# Side-chain replacements in a minibinder for a UBX domain-containing protein

The target is a UBX domain-containing protein from Psychromonas.

Target sequence: MINKKLTPFFLVIMSSVFVSACNDQTTVAGAKDDALSLLETEVFYNQKIRLPEGAKLEVRLEDVSKMDVASELISSATREIKSGPPYALQIAFPSKQIKNSHRYSLRASIKVEGKLYFISTTHIDPFAVGIASPIKIKVDPVGGKG

Starting binder: DDEITFTFSAKNLDKSPESLQKYLAKLLKKGASKKEKRRIISLAIQMIREMRQQGDADYYEFKFN

Predicted complex (target, then binder):
């Protein structure tokens, strides 16, 4: 195929600013435009539950593509929370870790001294078309009484 | 004031100085708000610093304010 090289595309590359935009094609093979991607999340629960001191919120971005195998962590962020919901937390990851044919899930949990109090149970694809920002993540109590 | 513990995968990530420079340059071109841009740039610099200090690893962990 003679135009596989996209000769006109090479001429655009000579423009330094537009070359950066055209480099999207070289990164499209497995990653987004940015070298660092940022997701804004808002974690909440509807229960009127008072958390003990030392509660920690974790949000995890995981590759869930493989059946019958544990998910693979891409990135996580953890912070102490001191008030009631909702909780804002940004999570960042290198864009090259995101592959077109893979499936990803955003999960959240709240622990106190290692004990799990709340966990998200709904699959959330943070890269779904039309997904809102911040991405709202509902968490539910474990063991009935959170 | 809230300290965040951040962990990220660097499996198969190109850690060459050239790739890390492209990474930072791309962040500087974003049209985000001034406050959000500073936060993103600070996080990116910390990620690069951790990758350089800890050597070649599959995962990096650091605290960010």
């Amino acid at each position: 195929m003679i135009n596989k090289k996209l000769t006109p595309f090479f001429l655009v590359i000579m423009s330094s600013v537009f070359v950066s935009a055209c480099n999207d094609q070289t990164t499209v093979a497995g990653a987004k435009d940015d070298a660092l991607s940022l997701l804004e999340t808002e974690v909440f629960y509807n229960q009127k539950i008072r958390l003990p001191e030392g509660a920690k919120l974790e949000v995890r971005l995981e590759d869930v593509s493989k059946m019958d195998v544990a998910s693979e962590l891409i990135s996580s962020a953890t912070r102490e929370i001191k008030s009631g919901p909702p909780y804002a937390l940004q999570i960042a990851f290198p864009s090259k870790q995101i592959k077109n044919s893979h499936r990803y899930s955003l999960r959240a949990s709240i622990k106190v001294e290692g004990k799990l109090y709340f966990i998200s149970t709904t699959h959330i694809d943070p890269f779904a078309v039309g997904i809102a920002s911040p991405i709202k993540i509902k968490v539910d109590p474990v063991g009935g009484k959170g | 004031d809230d300290e965040i513990t951040f962990t990220f995968s660097a499996k198969n990530l190109d850690k060459s100085p050239e790739s890390l420079q492209k990474y930072l340059a791309k962040l500087l071109k974003k049209g985000a708000s001034k406050k959000e841009k500073r936060r993103i740039i600070s996080l990116a610099i910390q990620m690069i610093r951790e990758m350089r200090q800890q050597g070649d690893a599959d995962y990096y962990e650091f605290k960010f304010n």

All structures and binding outcomes here are computed predictions, and none comes from an experiment.

## Glu3 to His, Thr5 to Ser

Problem: Binder Glu3 grazes target Thr78, Arg79 and Glu80, while binder Thr5 pairs backbones with target Thr78. What do histidine and serine do in their places?

Solution: The modelled interaction gets weaker, so the starting design remains the incumbent, the best so far. No reliable pose emerges. Serine favors strands less than threonine does, which may contribute.

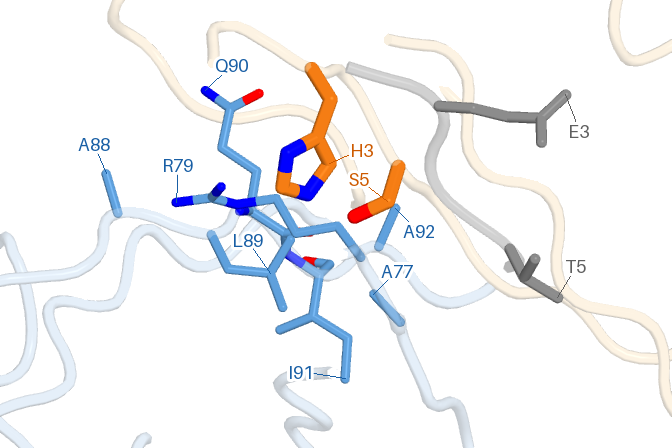
Glu3 to His and Thr5 to Ser overlaid near target Arg79 and Leu89, with old side chains gray, new ones orange and target residues blue. Each close-up shows one of several predicted models, with close polar atoms joined by dashes; the text counts only contacts that most of the models share.

## Thr5 to His, Ala10 to Asp

Problem: Binder Thr5 hydrogen-bonds to the backbone of target Thr78, and the binder's loop residue Ala10 has no steady contact. How do histidine and aspartate fare?

Solution: They weaken the modelled interaction. The candidate cannot be placed confidently, though losing a beta-branched residue could loosen the pairing strand.

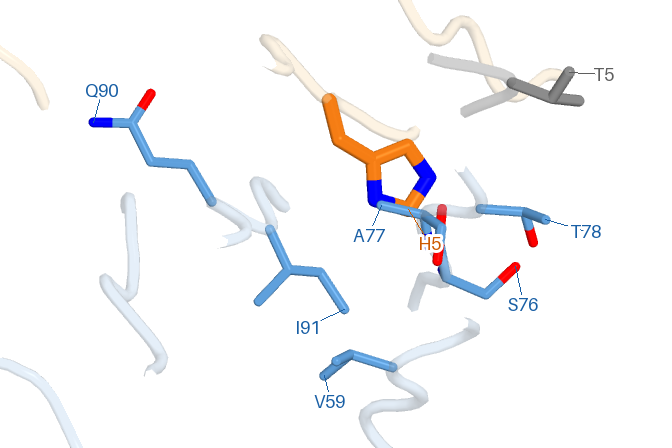
Thr5 to His, overlaid near target Ser76 and Thr78.

## Ala10 to Asn, Leu13 to Val, Glu36 to Val

Problem: Of these binder residues, only Leu13, in a loop, holds a contact, against target Pro94. What follows from replacing all three?

Solution: The modelled interaction is weaker, with no dependable pose. The shorter valine at 13 might fall short of the proline.

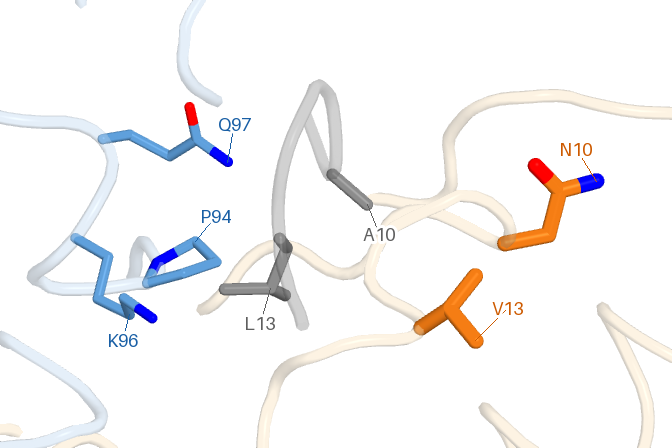
Leu13 to Val and Ala10 to Asn, overlaid near target Pro94 and Gln97.

## Leu27 to Val, Glu36 to Ala, Ile40 to Asp

Problem: None of these binder helix residues steadily touches the target. Does replacing them matter?

Solution: It does: the modelled interaction weakens. No trustworthy pose explains why, but valine and aspartate are poor helix formers and may unsettle the fold.

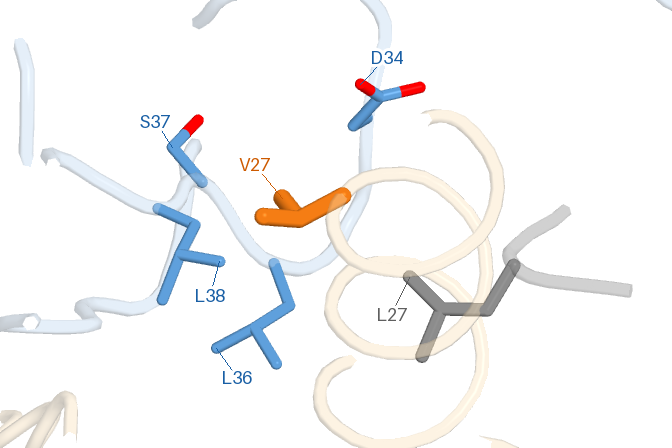
Leu27 to Val, overlaid near target Leu36 and Leu38.

## Phe6 to Met, Ser9 to Asn, Lys15 to Leu

Problem: On the binder's first strand, Phe6 rests against target Ala77 and Ala92, and Ser9 pairs with target Ile74. Binder Lys15, in a loop, lacks a partner. What do the replacements bring?

Solution: The modelled interaction gets far stronger, and this candidate becomes the incumbent. In a shifted pose, Met6 meets target Ile91 and Ala92. Asn9 keeps the pairing and adds a hydrogen bond to target Leu73's backbone, while Leu15 reaches target Ala35. The added bonding and nonpolar contact plausibly outweigh binder Met47 leaving target Leu36, but no single replacement can be credited.

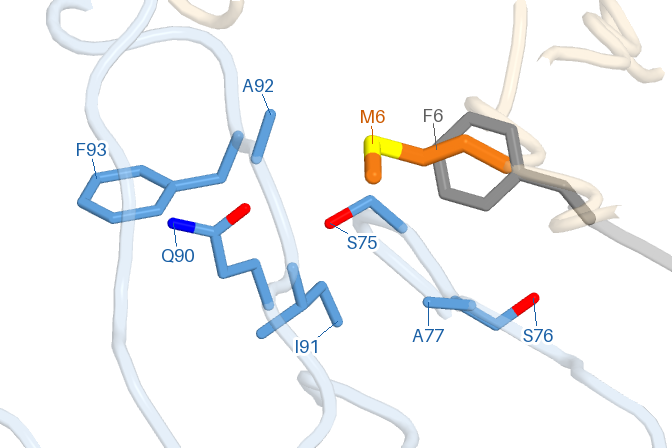
Phe6 to Met beside target Ala77, Ile91 and Ala92.

## Ile4 to Val, Lys26 to Arg, Leu27 to Tyr

Problem: The binder's strand residue Ile4 touches target Leu89. In its first helix, Lys26 now forms a salt bridge with target Asp34, and Leu27 lies against target Leu36, Ser37 and Leu38. How does the candidate compare?

Solution: A stronger modelled interaction makes it the incumbent. The pose moves, and Val4 touches target Ala77 as well as Leu89. Arg26 only brushes target Asp33, and Tyr27 has no steady contact. Binder Leu15, Arg39 and Ile40 gain target Pro94, Gln90 and Leu38 respectively, so the benefit may lie in the overall seating.

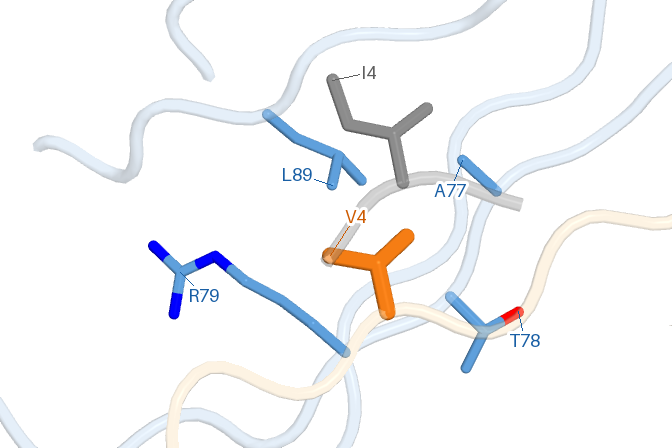
Ile4 to Val, overlaid near target Ala77 and Leu89.

## Asp2 to Pro, Ser19 to Glu, Ala32 to Arg

Problem: The binder's loop residues Asp2 and Ala32 and helix residue Ser19 have no lasting target contacts. What happens when they change?

Solution: The modelled interaction becomes much weaker. Pro2 meets target Arg79, but binder Phe8, Lys11 and Leu15 lose their packing with target Phe93, Glu72 and Pro94 respectively. The shift apparently costs more than it gains.

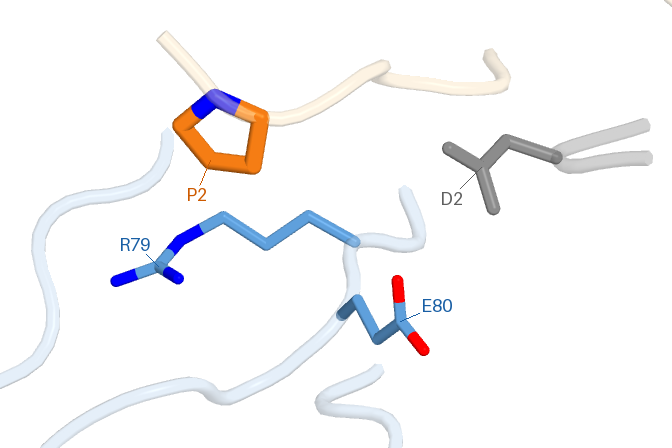
Asp2 to Pro, overlaid near target Arg79 and Glu80.

## Ser16 to Thr, Ser19 to Glu, Lys22 to Arg

Problem: These binder residues sit in or just before the first helix, without steady target contacts. How do their replacements fare?

Solution: The result is a far weaker modelled interaction and no reliable pose. Glu19 recurs and might be repelled by target Asp33 and Asp34, but it is never tested alone.

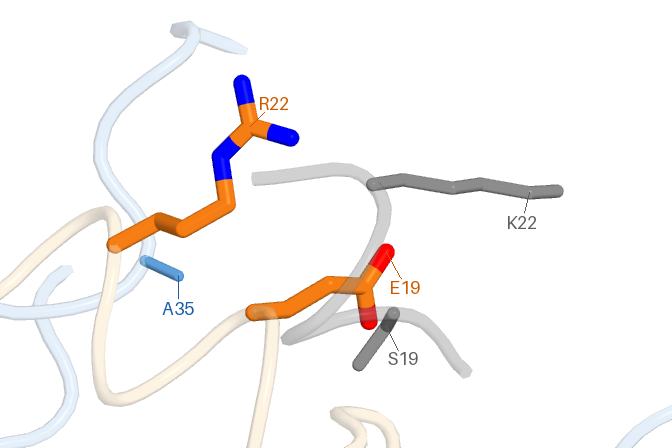
Lys22 to Arg and Ser19 to Glu, overlaid near target Ala35.

## Thr5 to Ser, Ile40 to Leu

Problem: Binder Thr5 pairs with target Thr78, and Ile40, in the binder's second helix, leans on target Leu38. What do two conservative replacements do?

Solution: They greatly weaken the modelled interaction. Ser5 keeps the backbone bond, but Leu40 loses contact and binder Leu15 slips off target Pro94. Both replacements remove beta branching, so shape may matter here.

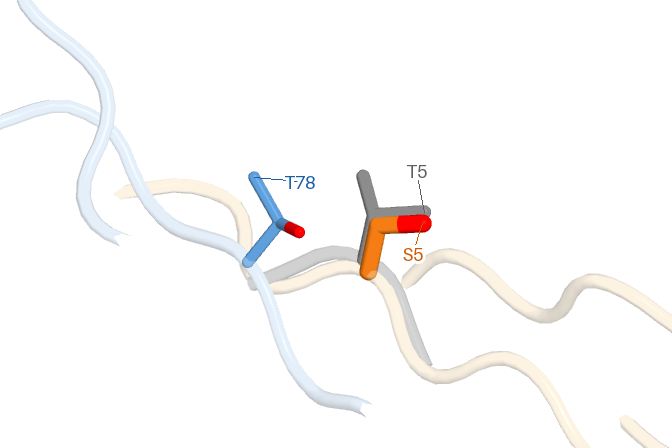
Thr5 to Ser beside target Thr78.

## Lys11 to Asn, Arg39 to Ser, Ala44 to Phe

Problem: Binder Lys11 forms a salt bridge with target Glu72. In the binder's second helix, Arg39 hydrogen-bonds to target Gln90 and Ala44 grazes target Leu36. What comes of replacing them?

Solution: The modelled interaction weakens sharply, leaving the pose uncertain. Asparagine cannot keep the salt bridge, serine may be too short for the hydrogen bond, and phenylalanine could crowd its neighbors.

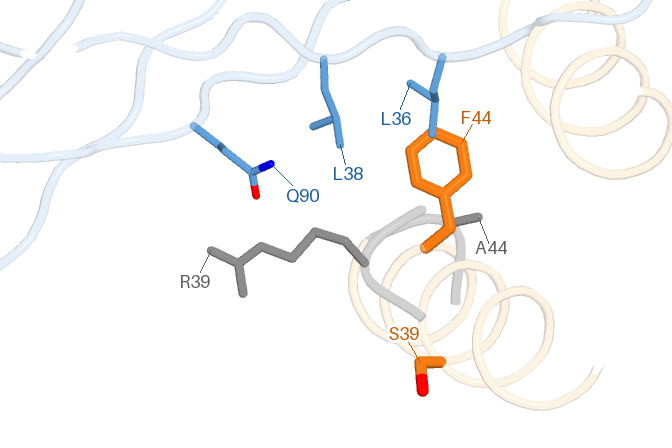
Arg39 to Ser and Ala44 to Phe, overlaid near target Gln90 and Leu36.

## Phe8 to Tyr, Leu15 to Ile

Problem: The binder's strand residue Phe8 nestles among target Leu36, Ser75, Ala92, Phe93 and Pro94. Binder Leu15 touches target Ala35 and Pro94. How do close chemical relatives compare?

Solution: The modelled interaction is much weaker, and no convincing pose forms. Tyrosine's hydroxyl may be costly to bury in this mostly nonpolar patch, though Ile15 could also be responsible.

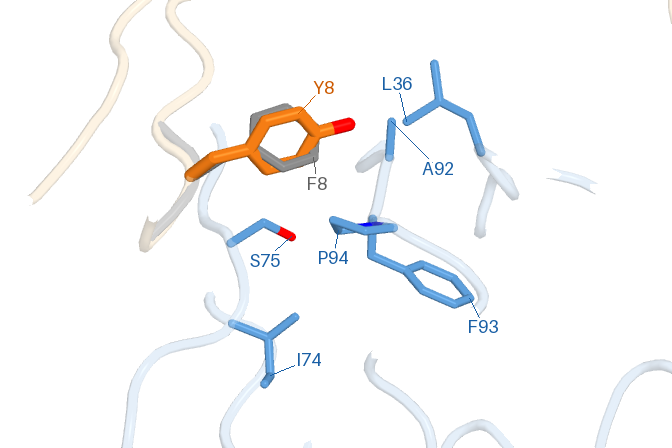
Phe8 to Tyr among target Leu36, Ala92, Phe93 and Pro94.

## Thr7 to Ile, Tyr59 to Phe

Problem: Binder Thr7 pairs backbones with target Ser76, and Tyr59, on the binder's second strand, touches target Leu73. What if both lose their hydroxyls?

Solution: The modelled interaction gets far weaker. Both contacts survive, so they do not explain it. The pose shifts, giving binder Asp14 a salt bridge to target Lys96 but drawing binder Met6 and Leu15 off target Ile91 and Pro94.

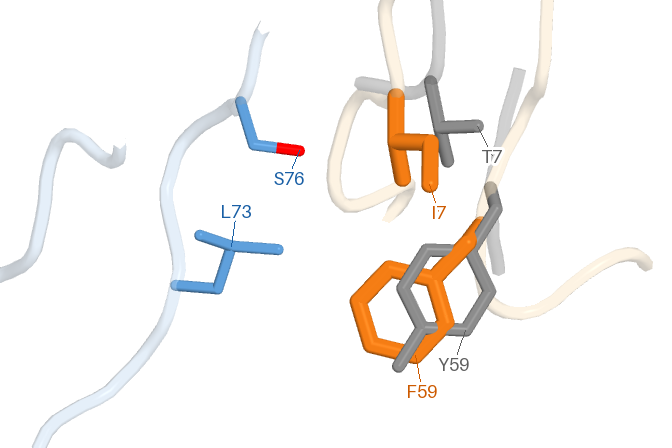
Thr7 to Ile and Tyr59 to Phe, overlaid near target Ser76 and Leu73.

## Asp2 to Glu, Val4 to Ile, Lys30 to Ser

Problem: In the binder, Asp2 has no steady partner, Val4 touches target Ala77 and Leu89, and loop residue Lys30 forms a salt bridge with target Asp33. Where do these replacements lead?

Solution: They lead to a much weaker modelled interaction. Ile4 keeps only target Leu89, while Glu2 and Ser30 hold no contacts. The lost salt bridge and a poorer fit at position 4 are both plausible causes.

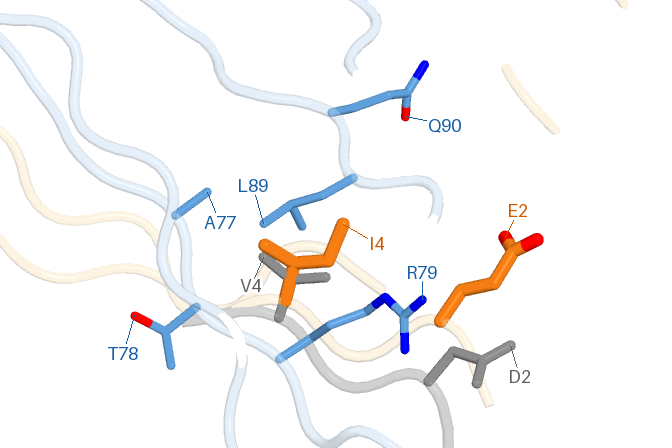
Val4 to Ile and Asp2 to Glu near target Ala77, Arg79 and Leu89.

## Asp1 to Glu, Tyr23 to Phe

Problem: Binder Asp1 skims target Lys82, and Tyr23, in the binder's first helix, lies along target Asp33, Asp34 and Ala35. What do glutamate and phenylalanine change?

Solution: The modelled interaction weakens greatly. Glu1 has no steady contact, Phe23 moves to target Leu36 and Leu38, and binder Arg39 loses its bond to target Gln90. Without its hydroxyl, the ring may prefer nonpolar neighbors and pull the binder out of position.

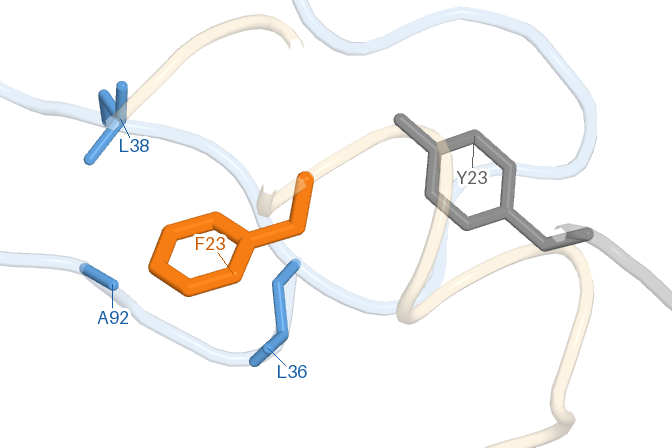
Tyr23 to Phe, overlaid near target Leu36 and Leu38.

## Phe8 to Leu, Gly55 to Pro

Problem: Binder Phe8 contacts target Leu36, Ser75 and Ala92 through Pro94, while the binder's loop residue Gly55 has no steady contact. How do leucine and proline fare?

Solution: The modelled interaction strengthens, and the candidate takes over as incumbent. Leu8 keeps target Ala92 through Pro94, and binder Asn9 and Lys11 gain hydrogen bonds to target Gln97, although some packing is lost elsewhere. The smaller side chain may let the strand settle differently, while Pro55, still without a contact, may stiffen its loop.

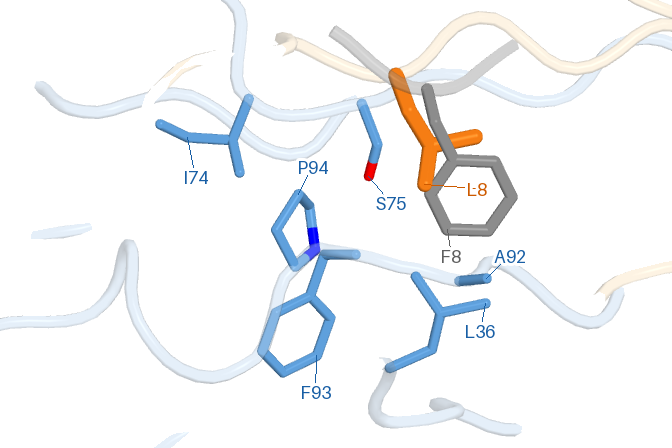
Phe8 to Leu among target Leu36, Ala92, Phe93 and Pro94.

## Asp1 to Trp, Lys11 to Tyr, Glu18 to Tyr

Problem: Binder Lys11 has a salt bridge to target Glu72 and a backbone hydrogen bond with target Gln97. Binder Asp1 and Glu18 lack partners. What do three aromatic replacements do?

Solution: They make the modelled interaction far weaker, with no dependable pose. Losing the positive charge opposite target Glu72 is a likely contributor.

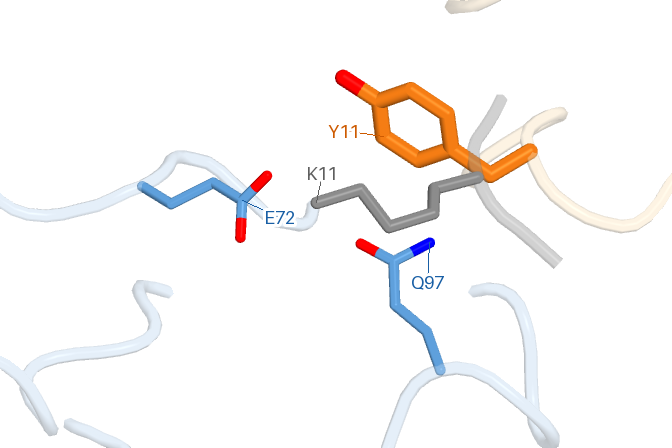
Lys11 to Tyr, overlaid near target Glu72 and Gln97.

## Leu8 to Phe, Gln54 to Asn

Problem: Binder Leu8 sits on target Ala92, Phe93 and Pro94, and the binder's loop residue Gln54 has no steady contact. What if phenylalanine returns, alongside asparagine?

Solution: The modelled interaction gets weaker. Phe8 regains target Leu36 and Ser75 and Asn54 stays unengaged, but binder Asn9 loses target Gln97 and its packing against target Ile74. This suggests that bulk at position 8 compromises its neighbor's fit.

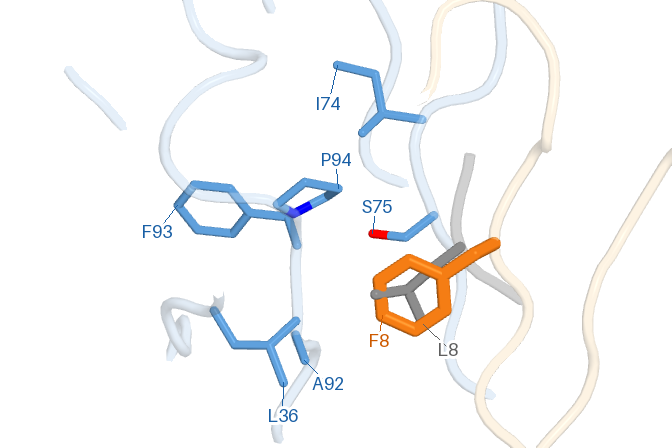
Leu8 to Phe among target Leu36, Ser75 and Pro94.

## Met6 to Leu, Lys22 to Met, Leu43 to Tyr

Problem: Binder Met6 touches target Ala92. On the binder's helices, Lys22 lies against target Asp33 and Asp34, forming a salt bridge with the former, and Leu43 meets target Leu36. How does this candidate compare?

Solution: Its modelled interaction is weaker. Leu6 retains target Ala92, but Met22 and Tyr43 lose their contacts. Methionine lacks the charge for the acidic patch, and tyrosine may be too large for leucine's place.

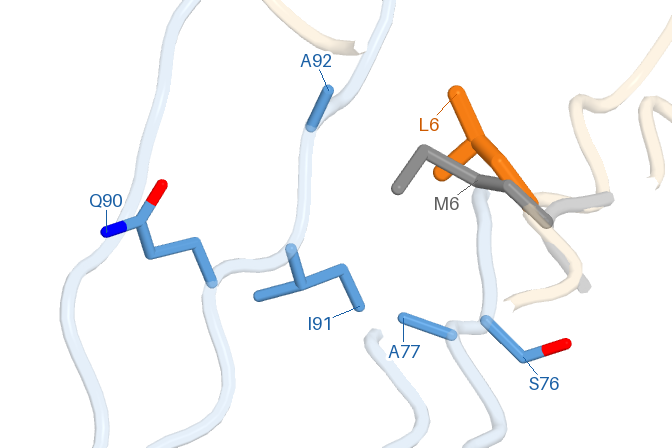
Met6 to Leu beside target Ala77, Ile91 and Ala92.

## What the predictions favor

The best design has a far stronger modelled interaction than the start. It carries Val4, Met6, Leu8, Asn9, Leu15, Arg26, Tyr27 and Pro55.

Final binder: DDEVTMTLNAKNLDLSPESLQKYLARYLKKGASKKEKRRIISLAIQMIREMRQQPDADYYEFKFN

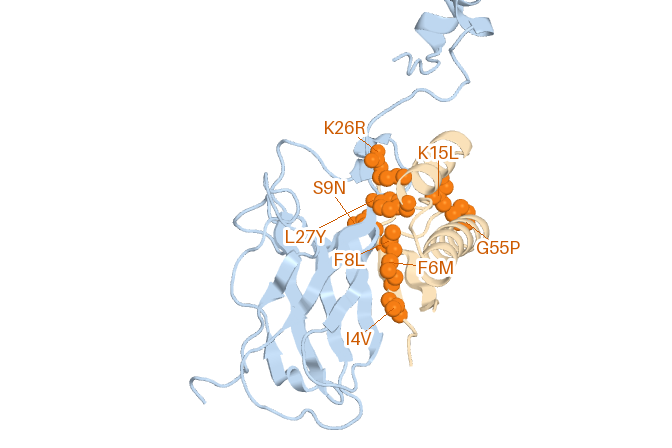
The final complex, with the target pale blue, the binder pale orange and side chains that differ from the start as orange spheres.

The predictions favor a binder strand whose Thr5, Thr7 and Asn9 pair with the backbone of target Thr78, Ser76 and Ile74. Between them, moderately sized nonpolar side chains at binder positions 4, 6 and 8 cover target Leu89 and Ala92 through Pro94. Binder Asn9 and Tyr59 add hydrogen bonds to target Leu73's backbone.

Complementary charges surround this strand: binder Lys11, Asp14, Lys22 and Arg26 face target Glu72, Lys96, Asp33 and Asp34 respectively. The binder's small Ser19 fits against target Ala35, while its Tyr23, Tyr27 and Leu43 supply nonpolar surface for target Leu36 and Leu38.

Because the replacements come in groups, individual preferences remain inferences. With that caution, the predictions disfavor aromatics at binder position 8, glutamate at 19, uncharged residues at 11 or 22, replacing Thr5, and stripping the hydroxyls from Thr7, Tyr23 or Tyr59.